# Side-chain swaps in an antibody Fv against Nostoc RelE

The target was the addiction module toxin RelE from an unclassified Nostoc.

Target sequence: MYKIEFSPKAERAFSKLSELVREKITLKIDNLTFDPRPPGVKKLKGGKNQYRIRVENYRILYTIEDSILLILIVDLGDRKEIYKNM

Starting Fv, each chain numbered sequentially: VH: EVQLVESGAEVKKPGASVKVSCKASGYNFLLYYIHWVRQAPGQRLEWMGWISPSIGVTKYSQKFQDRVTITRDTSASTAYMELSSLRSEDTAIYYCARMPGLVQRVLGLGSGSVLDYWGQGTLVTVSS VL: QSALTQPASVSGSPGQSITISCTGTSSDVEYLDYLSWFQQHPGKAPKLMLYDVSKRPSGVSSRFSGSKSGNTASLTISGLQAEDEADYYCSSYVDDGVIVFGGGTKLTVL

Nothing was measured at the bench, and every structure and effect here came from computational prediction.

## Step 1: light D96W

Light Asp96, in CDR-L3, only grazed target Met1. Predicted binding after D96W remained comparable, so the swap was not kept. Tryptophan settled against Met1, and heavy Ile55 and Leu102 reached target Asn31 and Lys3, respectively, while heavy Ser52 lost target Phe34. The extra contact at the target's N-terminus apparently counted for little.

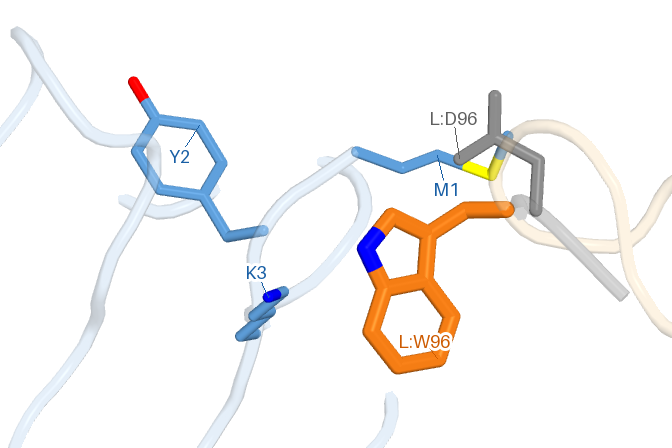
Light D96W near target Met1, Tyr2 and Lys3, with the old side chain gray, the new one orange and target residues blue. Only one of the repeated predictions is pictured each time, with dashes for its possible hydrogen bonds; the text counts only contacts that most of the models share.

## Step 2: heavy L107I

Heavy Leu107, in CDR-H3, lay against target Phe6, Glu11 and Phe14. According to the model, L107I decreased binding, and it was dropped. Isoleucine kept both phenylalanines but lost Glu11, and heavy Val103 lost Phe14. Branching closer to the backbone probably suited this aromatic patch less well.

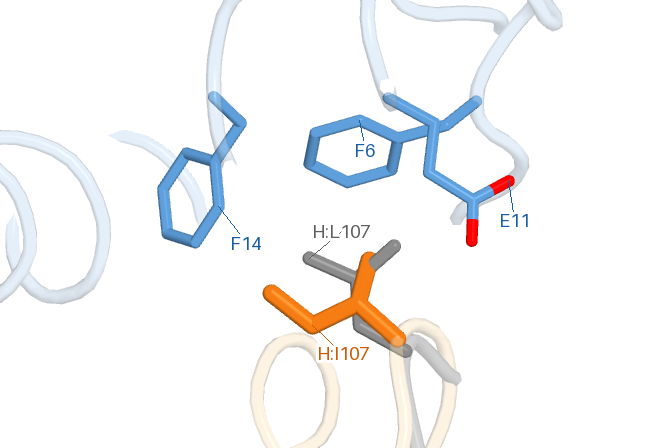
Heavy L107I beside target Phe6, Glu11 and Phe14.

## Step 3: heavy Y33D

Heavy Tyr33, in CDR-H1, made marginal contact with target Met1, Thr33 and Phe34. Y33D yielded a binder predicted to grip less firmly than the running best, and was discarded. Aspartate had no lasting target contact. Heavy Trp50 lost Met1 and Phe34, and heavy Ser52 lost Phe34, although heavy Val106 and Leu109 picked up target Phe6 and Phe14, respectively. The tyrosine ring may have braced its CDR-H2 neighbors.

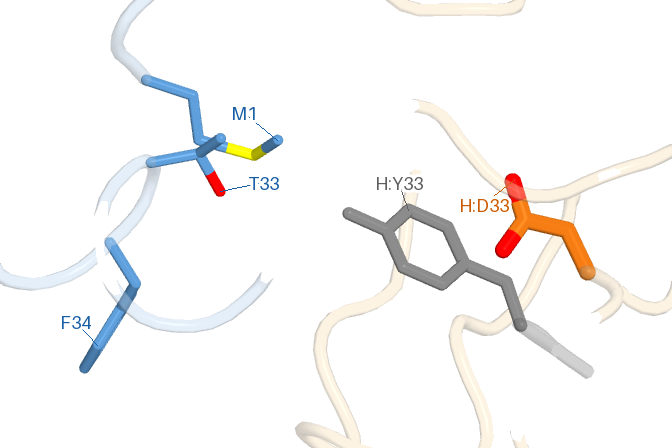
Heavy Y33D with target Met1, Thr33 and Phe34.

## Step 4: heavy L31E

Heavy Leu31, in CDR-H1, rested on a target helix at Glu23, Thr26 and Leu27. It was changed by L31E. What followed was a large impairment of predicted binding, and leucine stayed. The variant could not be placed reliably, leaving its contacts unknown. Plausibly, the carboxylate was repelled by Glu23 and was costly to bury against Leu27.

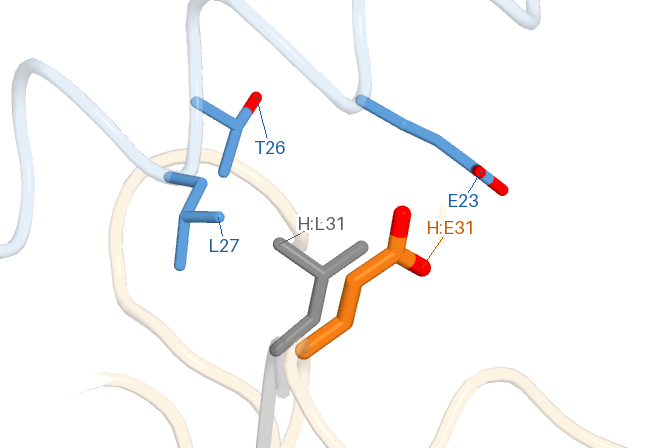
Heavy L31E, laid onto the earlier design's pose, with target Glu23, Thr26 and Leu27.

## Step 5: heavy L107V

L107V replaced the heavy leucine touching target Phe6, Glu11 and Phe14. The swap was expected to weaken the complex and was set aside. Like isoleucine, valine held the aromatic rings but missed Glu11. Both branch at the beta carbon, suggesting that leucine's shape and reach mattered beyond hydrophobicity alone.

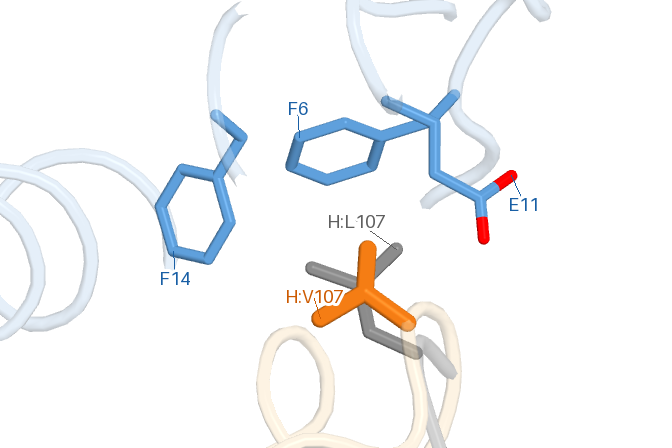
Heavy L107V against target Phe6, Glu11 and Phe14.

## Step 6: heavy G101R

Heavy Gly101, in CDR-H3, just brushed target Asp30. Predicted binding after G101R deteriorated sharply, so glycine remained. No trustworthy bound arrangement emerged. Although arginine could in principle pair with Asp30, there may have been no room for it, or the loop may have needed glycine's backbone freedom.

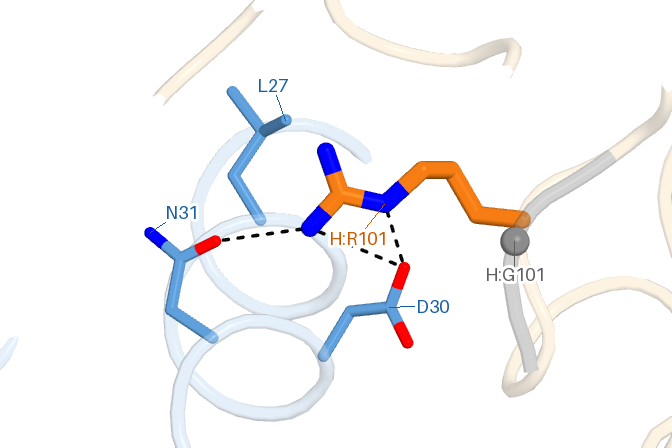
Heavy G101R near target Leu27, Asp30 and Asn31.

## Step 7: light Y93S

Light Tyr93, in CDR-L3, skimmed target Met1. In the model, Y93S left binding essentially unaffected, and the running best stood. Serine made no persistent target contact, so the ring had probably contributed little.

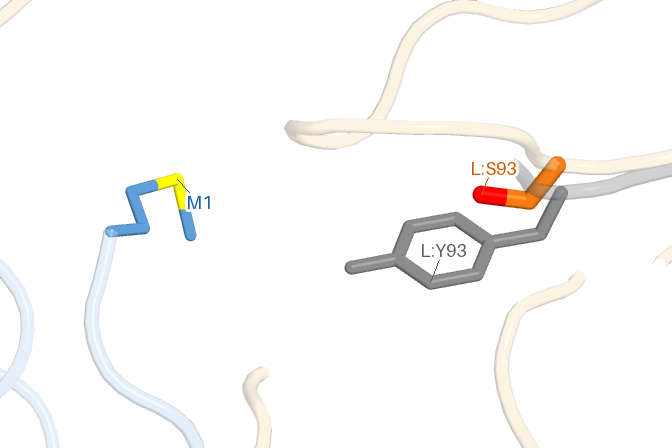
Light Y93S near target Met1.

## Step 8: heavy L102M

Heavy Leu102, in CDR-H3, touched target Ile4 and Thr33, and its backbone hydrogen-bonded to target Asp30. L102M yielded a binder predicted to grip more firmly, which became the running best. Methionine kept the same partners, so the contacts did not explain the gain. Its unbranched chain may have fitted more easily between the target's strand and helix.

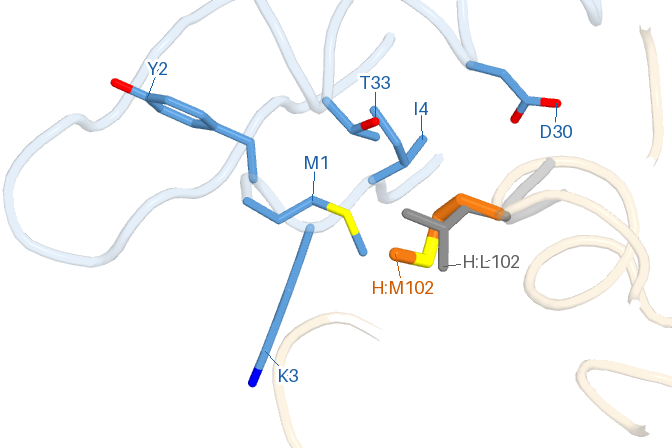
Heavy L102M among target residues including Ile4, Asp30 and Thr33.

## Step 9: heavy L31F

The binder was changed by L31F, at the heavy leucine facing target Glu23, Thr26 and Leu27. A severe impairment of computed binding followed, and the swap was dropped. Phenylalanine retained those partners, but heavy Asn28 lost its hydrogen bond to Glu23, heavy Ser54 lost Leu27, and heavy Val103 lost target Phe14. The bulky ring probably pushed the surrounding loops out of position.

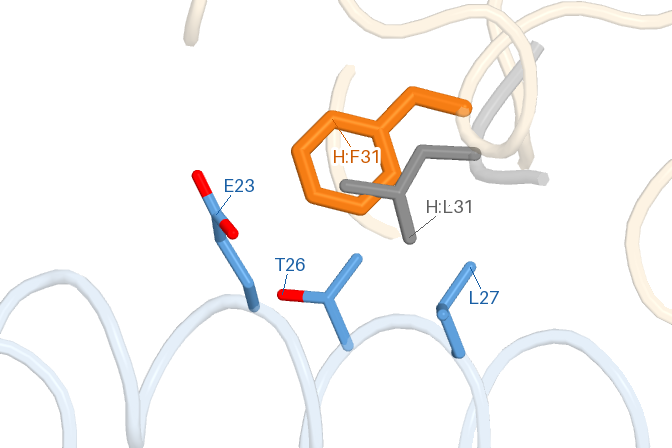
Heavy L31F against target Glu23, Thr26 and Leu27.

## Step 10: heavy L31M/V103D

Heavy Leu31 contacted target Glu23, Thr26 and Leu27. Heavy Val103, in CDR-H3, nestled among target Phe6, Phe14, Thr26, Ile29 and Asp30, with a backbone hydrogen bond to Asp30. L31M/V103D was expected to weaken the complex greatly and was not adopted. The model found no dependable placement. Burying aspartate in a largely hydrophobic pocket beside Asp30 seemed the likelier cause, but neither swap was tested alone.

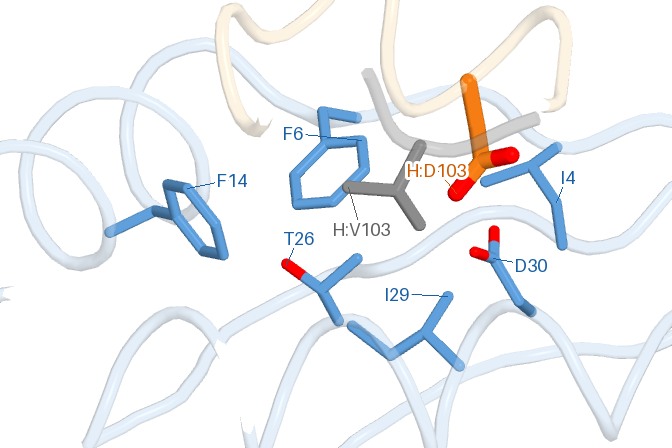
Heavy V103D, laid onto the earlier design's pose, among target Ile4, Phe6, Phe14, Thr26, Ile29 and Asp30.

## Step 11: heavy S52A/light L35V

Heavy Ser52, in CDR-H2, sat against target Phe34, while light Leu35, in CDR-L1, had no regular target contact. Predicted binding after S52A/L35V improved, and both swaps were carried forward. Alanine kept Phe34, valine stayed clear of the target, and heavy Ser54 lost target Leu27. Removing a hydroxyl beside an aromatic ring could have helped, as could an internal adjustment around valine. Their contributions could not be separated.

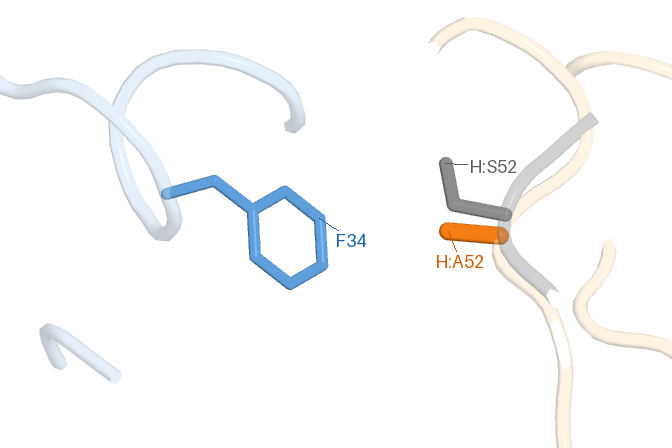
Heavy S52A beside target Phe34.

## Step 12: heavy M102F

Heavy Met102 touched target Ile4 and Thr33, with a backbone hydrogen bond to target Asp30. According to the model, M102F decreased binding steeply, so methionine stayed. Phenylalanine preserved the hydrogen bond and the Thr33 contact but traded Ile4 for target Met1. The ring was probably too broad for this space.

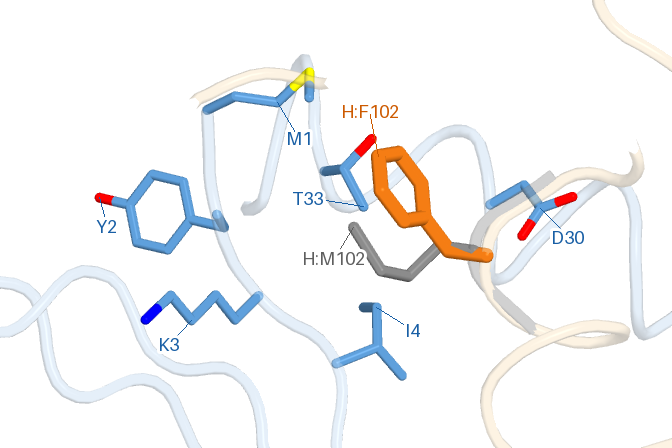
Heavy M102F among target residues including Met1, Ile4, Asp30 and Thr33.

## Step 13: light G97L

Light Gly97, in CDR-L3, had no consistent target partner. G97L yielded a binder predicted to grip about as firmly as the running best, and was not retained. Leucine reached target Met1, and light Asp96 gained a hydrogen bond to the Met1 backbone. Again, added contact at this possibly mobile terminus brought no clear benefit.

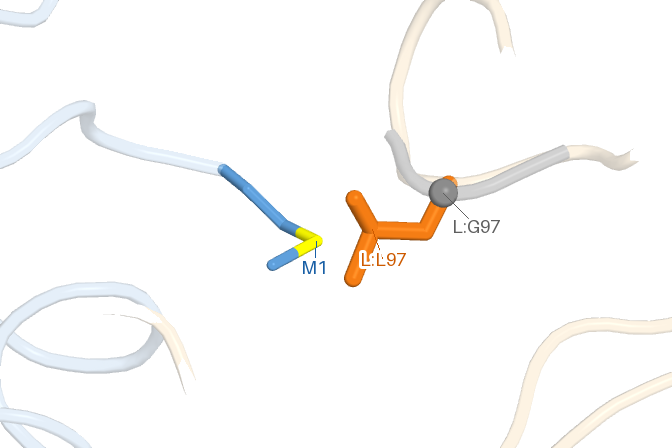
Light G97L beside target Met1.

## Step 14: heavy M102P

Heavy Met102, which met target Ile4 and Thr33 and hydrogen-bonded through its backbone to target Asp30, was changed by M102P. What followed was an enhancement of predicted binding, giving a new running best. Proline lay against Asp30 and Thr33, giving up Ile4 and the hydrogen bond, while heavy Ile55 gained target Asn31. Its compact ring may have held CDR-H3 in a favorable shape, outweighing those losses.

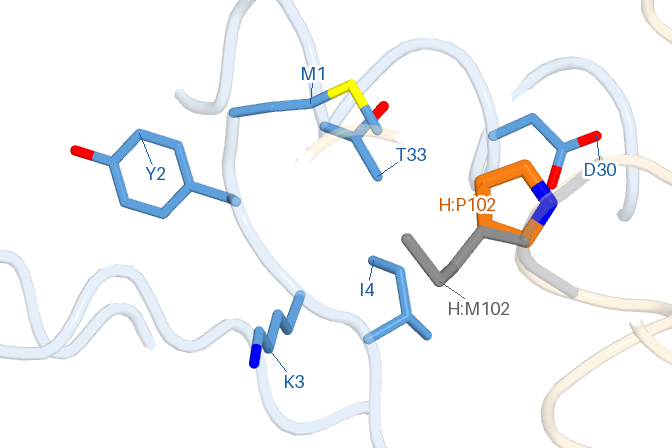
Heavy M102P among target residues including Ile4, Asp30 and Thr33.

## Step 15: heavy L31I

L31I altered the heavy leucine lying across target Glu23, Thr26 and Leu27. The swap was expected to leave the complex about as stable, and leucine was retained. Isoleucine reached the same residues. Given the glutamate and phenylalanine results, this site seemed to prefer an aliphatic side chain of leucine's size while tolerating different branching.

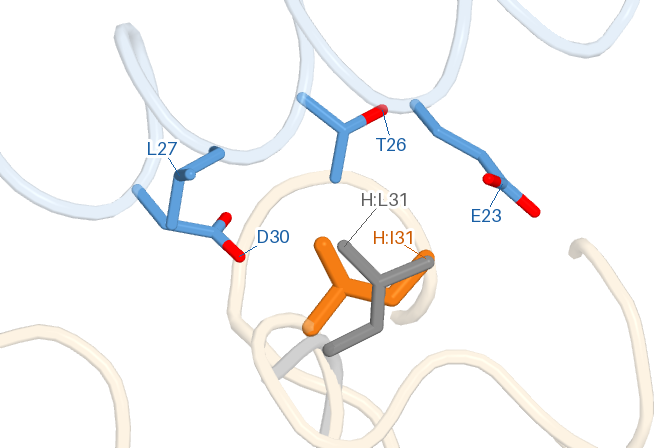
Heavy L31I with target Glu23, Thr26, Leu27 and Asp30.

## Step 16: heavy P102Y

Heavy Pro102 rested against target Asp30 and Thr33. Predicted binding after P102Y deteriorated greatly, and proline stayed. Tyrosine touched target Lys3, Ile4 and Thr33 and restored the backbone hydrogen bond to Asp30. As with phenylalanine, aromatic bulk probably strained the fit, whatever contacts it made.

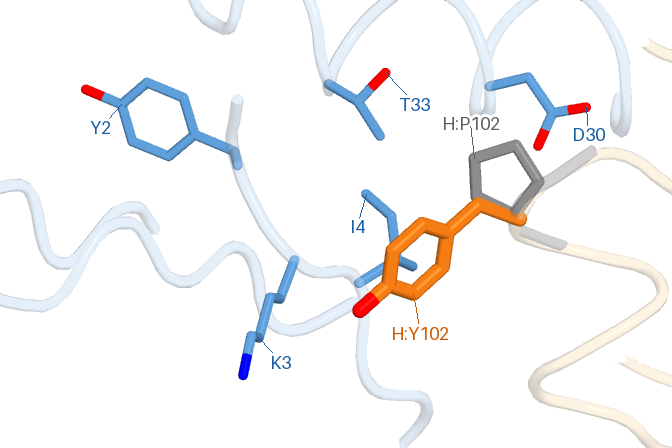
Heavy P102Y among target residues including Lys3, Ile4, Asp30 and Thr33.

## The final design

The best design carried heavy S52A/L102P and light L35V. Its predicted binding was far better than the start's, and its interface was modelled with confidence.

Final sequence: VH: EVQLVESGAEVKKPGASVKVSCKASGYNFLLYYIHWVRQAPGQRLEWMGWIAPSIGVTKYSQKFQDRVTITRDTSASTAYMELSSLRSEDTAIYYCARMPGPVQRVLGLGSGSVLDYWGQGTLVTVSS VL: QSALTQPASVSGSPGQSITISCTGTSSDVEYLDYVSWFQQHPGKAPKLMLYDVSKRPSGVSSRFSGSKSGNTASLTISGLQAEDEADYYCSSYVDDGVIVFGGGTKLTVL

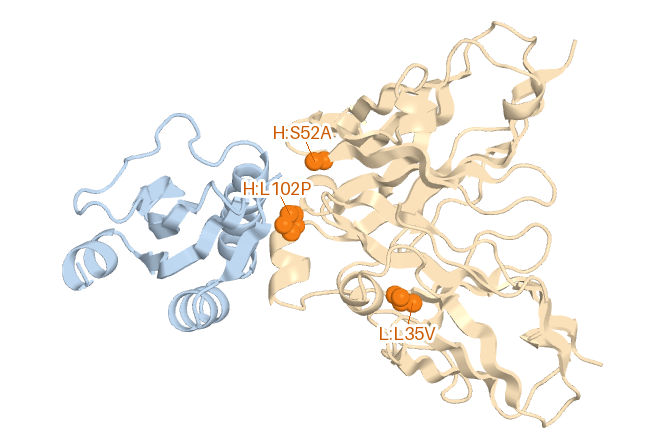
The whole final complex, with the target pale blue, the binder pale orange and side chains that differ from the start as orange spheres.

## What this target wants from a binder

The predictions favored a mostly hydrophobic interface carried by the heavy chain. In CDR-H3, Val103 filled the pocket around target Phe6, Phe14 and Ile29 and hydrogen-bonded through its backbone to target Asp30, while Val106 met target Ile4. Leucine was preferred at heavy 107, glycine at 101, and proline, followed by methionine, at 102.

In CDR-H1, position 31 favored leucine or isoleucine against target Glu23, Thr26 and Leu27, and Tyr33 appeared to play a supporting role. In CDR-H2, Trp50, Ala52, Ile55 and Val57 surrounded target Phe34, with alanine favored only as part of a pair with light Val35. Heavy Asn28 and Ser54 hydrogen-bonded to target Glu23 and Asn31, respectively, and light Asp95 formed a salt bridge with target Lys3, though these were never varied.

The predictions argued against aromatic rings at heavy 31 and 102, beta-branching at 107, arginine at 101, and acidic side chains at 31, 33 and probably 103. Extra light-chain contact with target Met1 offered no clear predicted gain.